# A minibinder for the ribonuclease P protein component

Our target is the ribonuclease P protein component from Acholeplasmataceae.

Target sequence: MNKEYIIKNQNEIDALFGKKNKIANQYFNILYQSNESHFRFAISVGKKYGNAVERNLIKRRIRHILHSIKEKILAFDFVVVCKANAKSLNYEEMSNTLKELLLKANIMEERNVQEI

Starting binder: FSEEEIEDLEDLGYRMSFALDNKDKEGIEKAIEKFEKIKDAVMNKEGDESFEDIKKELEELYNEAKEFVKNN

Backbone model:
Amino acid sequence: MNKEYIIKNQNEIDALFGKKNKIANQYFNILYQSNESHFRFAISVGKKYGNAVERNLIKRRIRHILHSIKEKILAFDFVVVCKANAKSLNYEEMSNTLKELLLKANIMEERNVQEI
Amino acid sequence: FSEEEIEDLEDLGYRMSFALDNKDKEGIEKAIEKFEKIKDAVMNKEGDESFEDIKKELEELYNEAKEFVKNN
């Protein structure tokens, strides 16, 4: 996923937390806000999840999941917060659980979204 | 603390973790300032096991953030 889809600016992350648009399950929190361009995202992994190596590995898995559904993601800024309970999930379970939240928040659709 | 206040504390932890993972010194300094404003109130309160875990995690993140700024 190239840099135009990744939020790195802390002020933008803090703003998402402050807007109080939040959906959650036992594995993830998603903080979100619609935008007028294309989706952008960030990933925060809780310290209880594991050490730095483990946190970086799970960030890569979450990026891969989001890449696999990018054509279905609407124009939103969002943060995926990965909680420690997510460590129990394999790839398919994590993908399904994350998609569930994105669908419930209307960040994602079941059909492909045209990038135009 | 109310459920909203507890969530705000957890969210502060997630914001600090994000800044630390990105090694964003300016973002880390901001997180330190935000925590310092509430630190005495939070750390002097007692609560259930869940609240005590949140306090422990925030203090660990704060100490890591202070060490980062000291060394960078």

Every structure and binding effect we discuss is computed rather than measured.

## Helix 3 and the middle of helix 1

Our first candidate carries E57S and E64D in helix 3, and it is predicted to bind more tightly than the starting design. Glu57 rests against the target's Lys48, which the smaller serine only grazes. Asp64 keeps the glutamate's salt bridge to target Lys47. With no new contact, the gain has no obvious explanation. Both substitutions go forward in the parent, our name for the best design so far.

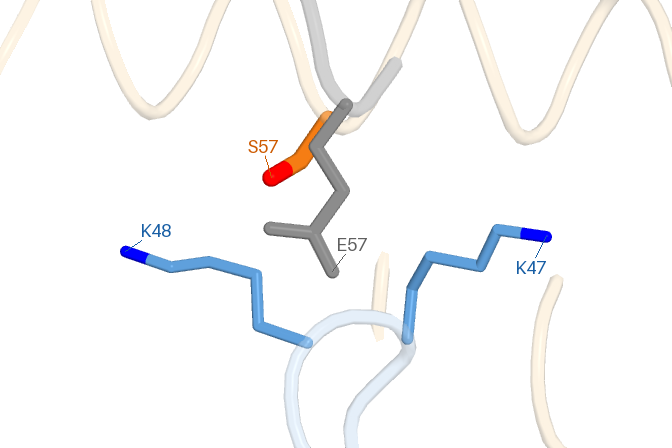
E57S beside target Lys47 and Lys48, with the old side chain gray, the new one orange and target residues blue. These views use one predicted model apiece and draw its polar contacts as dashes; the text counts only contacts that most of the models share.

If we make Y14L and R15H in helix 1, predicted binding is severely compromised. In the parent, Tyr14 lies against the target's Phe17, Gly46 and Val81 and makes a backbone hydrogen bond with its Ser44. Arg15 contacts target Gln10 and Phe17 and pairs with target Asp14. The candidate cannot be placed reliably, so we can only suspect that it misses the tyrosine ring, the charge, or both.

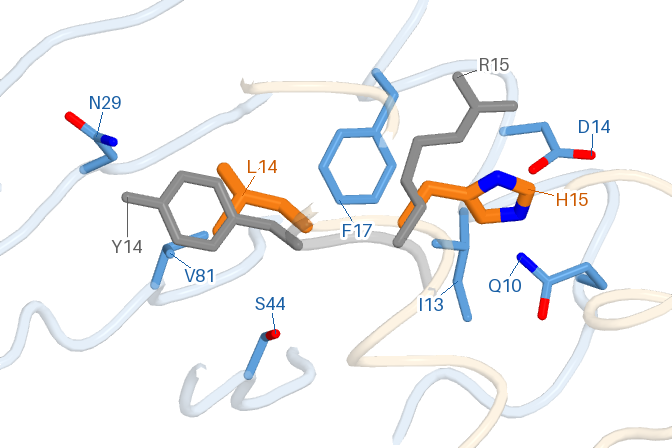
Y14L and R15H near target Asp14, Phe17, Ser44 and Val81.

For S17N with E60R, the computed verdict is strongly destabilizing for binding. Asn17 preserves the serine's hydrogen bond to the backbone of target Val45, although the binder's Asp21 stops packing against target Lys59. In helix 3, Glu60 skims target Lys47, whereas Arg60 finds no lasting partner. Repulsion from that lysine is plausible, but we cannot separate the two substitutions.

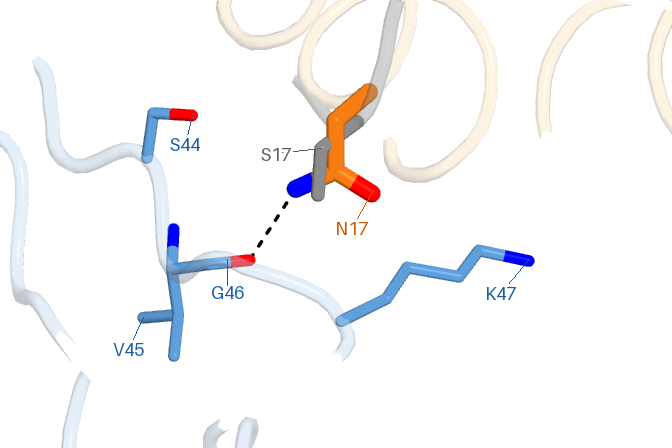
S17N alongside target Ser44, Val45, Gly46 and Lys47.

Next come A19G and D64E, and the model suggests much looser binding than the parent's. Position 19 still brushes target Gln10, and the restored Glu64 still pairs with target Lys47, so the contacts leave this unexplained. Glycine may weaken helix 1, or the shorter acid may suit position 64 better.

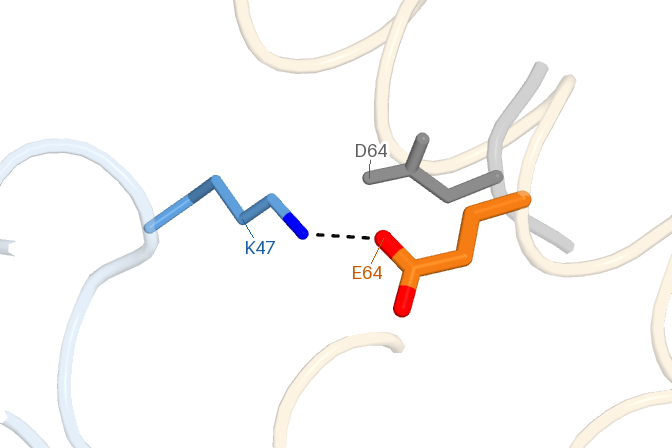
D64E next to target Lys47.

Suppose we combine R15V and A19R: binding is expected to suffer badly. Val15 still touches target Phe17 but gives up the arginine's bonds to target Gln10 and Asp14. One helical turn along, Arg19 meets that glutamine and forms its own salt bridge with that aspartate. Apparently, supplying the charge from another position is not enough.

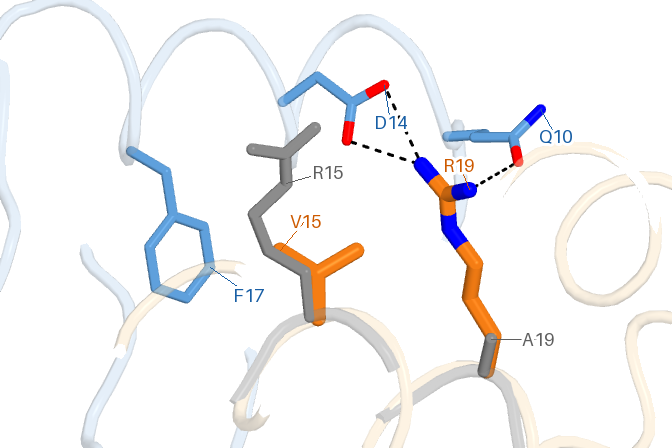
R15V and A19R facing target Gln10, Asp14 and Phe17.

Y14H, on its own, is predicted to destabilize binding. Histidine retains contact with the target's Phe17 and Val81 and hydrogen-bonds to its Ser44, but no longer reaches its Gly46. The effects spread along helix 1: the binder's Asp11, Ser17 and Asp21 lose bonds to target Lys22, Val45 and Arg55, respectively, while its Glu7 and Ala19 gain bonds to target Lys22 and Gln10. The smaller, more polar ring may seat the helix differently.

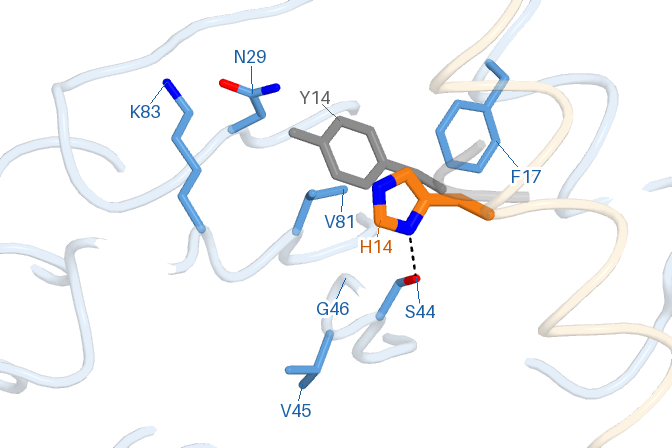
Y14H among target Phe17, Ser44, Gly46 and Val81.

## Along the length of helix 1

With E4R and F18R, we get a candidate modelled as far looser than the parent. Glu4 only grazes target Lys20, but Phe18 nestles among the target's Gln10, Ile13, Ala42 and Ile43. No dependable arrangement of the new complex emerges. Putting a charge into that largely nonpolar patch is the likelier culprit, though neither substitution is tested alone.

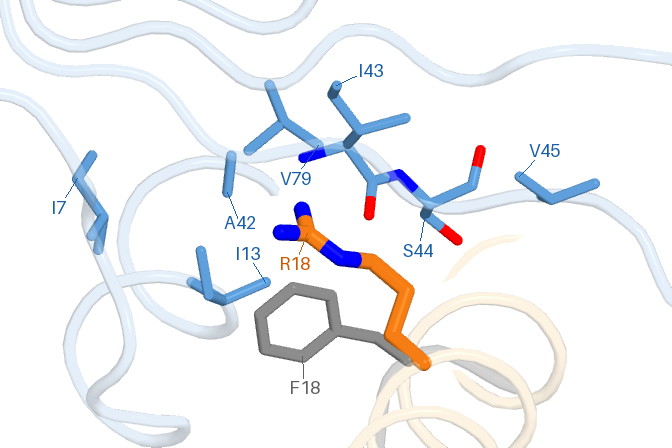
F18R, laid onto the parent's pose, near target Ile13, Ala42, Ile43 and Ser44.

If we make S17Q alone, predicted binding improves. Serine's hydrogen bond to the backbone of target Val45 gives way to glutamine lying against target Arg55, while the binder's Asp21 loses its packing against target Lys59. We can infer that the longer, neutral side chain reaches a surface that repays those losses. Gln17 joins the parent.

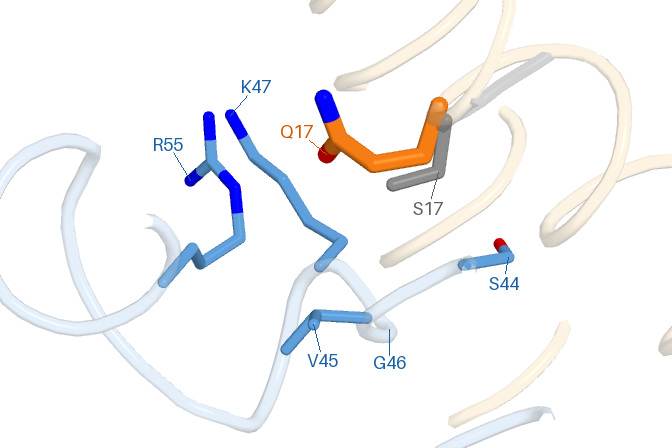
S17Q with target Val45, Lys47 and Arg55.

The computed verdict on E4D is roughly neutral. Near the start of helix 1, the shorter acid loses a glancing contact with target Lys20, which seems to contribute little. The parent keeps Glu4.

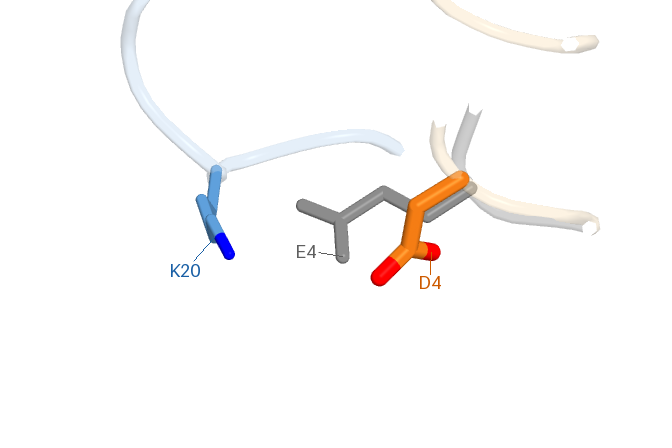
E4D near target Lys20.

Now take Q17E with L61P, predicted to bind far more loosely. Glu17 leaves target Arg55 for target Lys47, while Pro61 abandons leucine's contact with that lysine. The binder's Phe18 trades target Ile43 and Ser44 for Lys8, and its Asp21 loses the salt bridge to target Arg55. Proline lacks the backbone hydrogen that helices rely on and may distort helix 3, but the new charge could also contribute.

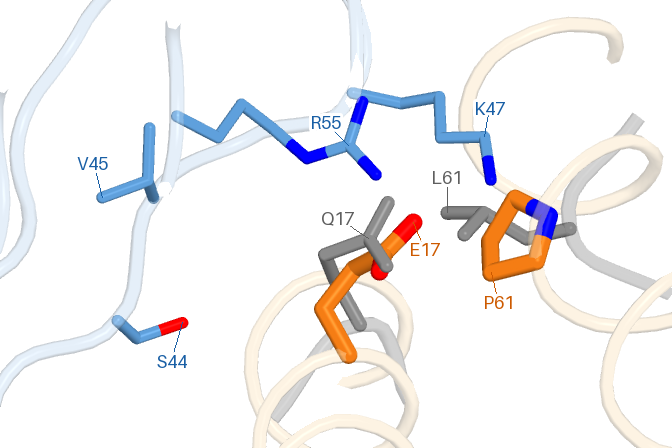
Q17E and L61P with target Ser44, Val45, Lys47 and Arg55.

Were we to make R15Y and D53E, the model says binding would probably be compromised. Tyr15 covers the target's Gln10, Asp14 and Phe17, but without arginine's hydrogen bond and salt bridge. In helix 3, Glu53 preserves the salt bridge to target Lys48. Elsewhere, the binder's Glu60 settles against target Lys47 and its Gln17 leaves target Arg55. The missing charge at position 15 is a reasonable suspect.

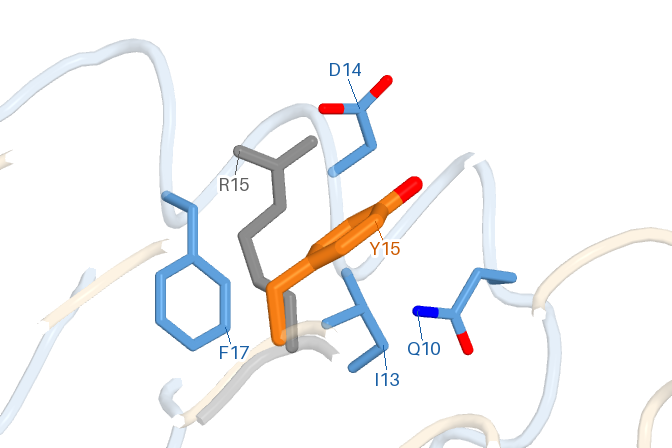
R15Y beside target Gln10, Ile13, Asp14 and Phe17.

## The central patch and its polar rim

Y14V is computed to be strongly destabilizing for binding. Valine still touches the target's Phe17 and Val81, but loses its Gly46 and the hydrogen bond with its Ser44. The binder's Phe18 again exchanges target Ile43 and Ser44 for Lys8, and its Gln17 parts from target Arg55. Since this is a single substitution, we can compare it with histidine, which costs less against its own parent. That suggests a large ring helps here, and a short, branched side chain cannot stand in.

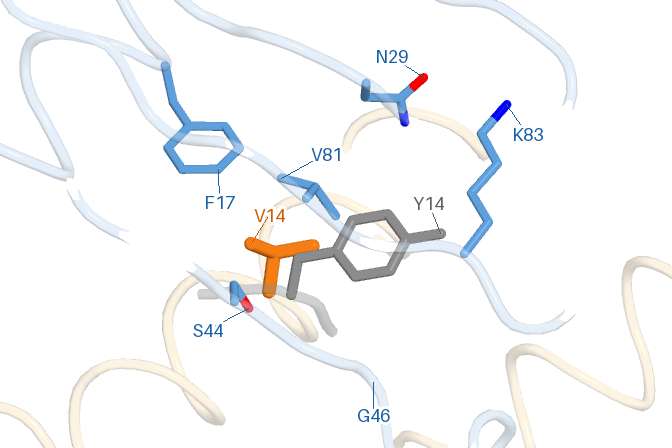
Y14V among target Phe17, Ser44, Gly46 and Val81.

The candidate with F18L and D21Q is expected to bind much less tightly than the parent. Of phenylalanine's partners, Leu18 keeps only target Ile13 and Ser44. Asp21 forms salt bridges with the target's Arg55 and Lys59, whereas Gln21 hydrogen-bonds to that lysine and the backbone of target Ile43. The binder gains packing at Ala19, Asn22 and Asp53 and loses it at Gln17. Removing an acid opposite basic residues may be costly, though leucine could share the blame.

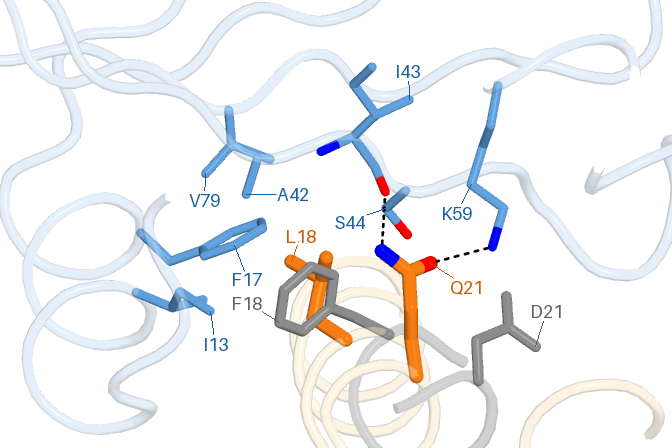
F18L and D21Q with target Ile13, Ile43, Ser44 and Lys59.

If we introduce K30N in helix 2, predicted binding is essentially untouched. Lysine's hydrogen bond to target Asn11 disappears, and the shorter asparagine finds no replacement. That bond looks dispensable, perhaps because water serves equally well. The parent stays as it is.

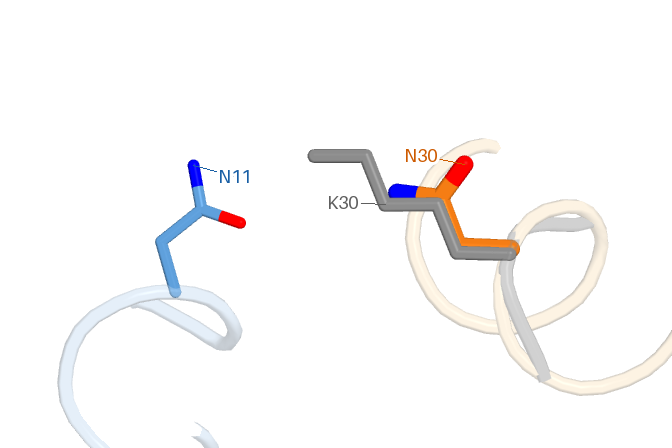
K30N near target Asn11.

For Y14I together with F18I, the predicted verdict is a large destabilization of binding. Ile14 retains only target Phe17 and Val81, and Ile18 only target Ile13 and Ser44. The binder's Ala19 gains contact with target Gln10, but its Gln17 and Asp21 both let go of target Arg55. Position 14 now looks just as it does with valine, so losing the tyrosine could be explanation enough.

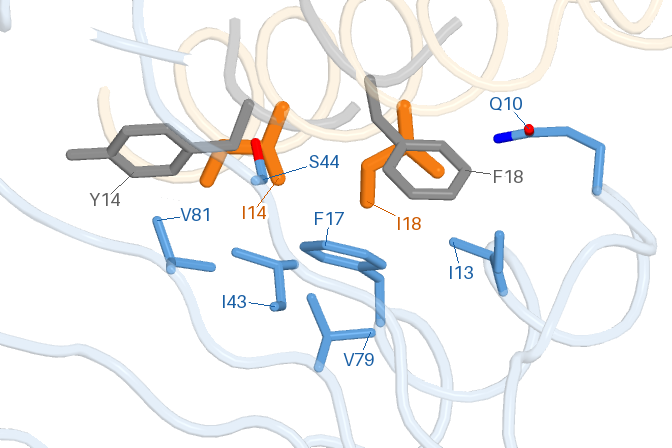
Y14I and F18I facing target Ile13, Phe17, Ser44 and Val81.

N22K with E60L gives a binder modelled as looser than the parent. Position 22 in helix 1 hardly reaches target Lys8 before or after, while Leu60 lies more closely against target Lys47 than glutamate does. Contacts alone do not account for the loss. Both substitutions make the binder more positive near target lysines, which may be unfavorable.

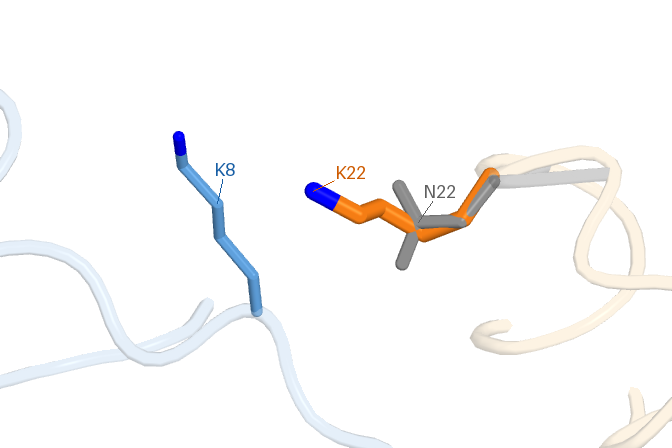
N22K beside target Lys8.

Should we make D11E and R15M, binding is expected to be badly compromised. Glu11 keeps the aspartate's contact with target Phe17 and its salt bridge to target Lys22. Met15 preserves arginine's packing and the backbone hydrogen bond with target Gln10, but cannot form a salt bridge with target Asp14. The binder's Asp8 also loses its pairing with target Lys20. Again suspicion falls on the charge at position 15, although the longer acid is not cleared.

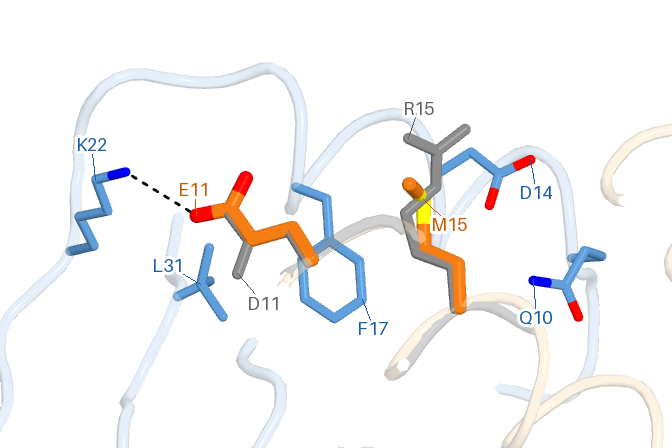
D11E and R15M with target Gln10, Asp14, Phe17 and Lys22.

F18I with A31L is computed to stabilize binding, and this candidate becomes the parent. Ile18 keeps the target's Ile13 and Ser44, gives up its Gln10, Ala42 and Ile43, and gains its Phe17. In helix 2, Leu31 just reaches target Gln10 and Asp14, where alanine has no lasting contact. The binder's Asp53 adds packing against target Lys48, while its Asp8 loses target Lys20 and its Gln17 and Asp21 lose target Arg55. Notice that F18I fares very differently here, with Tyr14 in place, than alongside Y14I. Isoleucine may fit well beside the tyrosine, or Leu31 may brace the helices; neither can take sole credit.

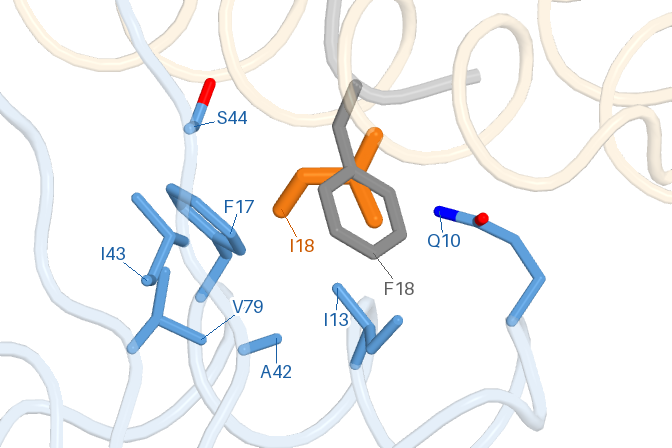
F18I among target Ile13, Phe17, Ile43 and Ser44.

## The whole interface

That candidate is our best overall. It carries S17Q, F18I, A31L, E57S and E64D, and it is predicted to bind far better than the start, with a confidently modelled interface.

Final binder: FSEEEIEDLEDLGYRMQIALDNKDKEGIEKLIEKFEKIKDAVMNKEGDESFEDIKKSLEELYNDAKEFVKNN

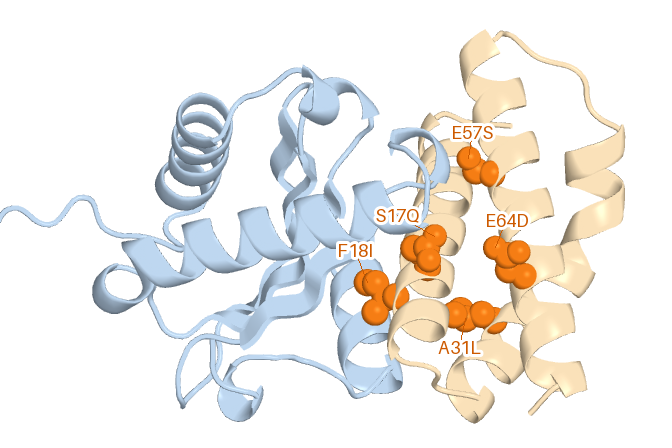
The final complex, with the target pale blue, the binder pale orange and side chains that differ from the start as orange spheres.

So what does this target want? The predictions favor a helix 1 that gathers around target Phe17. The clearest case is the binder's Tyr14, where both single replacements do worse. Beside it, they favor Arg15, offering packing and a positive charge for target Asp14, though that evidence comes from paired substitutions. Position 18 suits a hydrophobic side chain against target Ile13: phenylalanine, or isoleucine accompanied by Tyr14 and Leu31. At position 17, glutamine is preferred to serine, even though its contact with target Arg55 is absent from the final model.

Around that center, the favored design sets acids against lysines: the binder's Asp11, Asp21, Asp53 and Asp64 meet the target's Lys22, Lys59, Lys48 and Lys47, respectively. The binder's Leu61 adds nonpolar contact with target Lys47, while its positions 4 and 30 tolerate the substitutions tried.

The predictions argue against shrinking Tyr14. More tentatively, because these substitutions come in pairs, they discourage removing the charge at binder positions 15 or 21, putting arginine at 18, adding positive charge near the target's lysines, and placing glycine or proline within the contacting helices.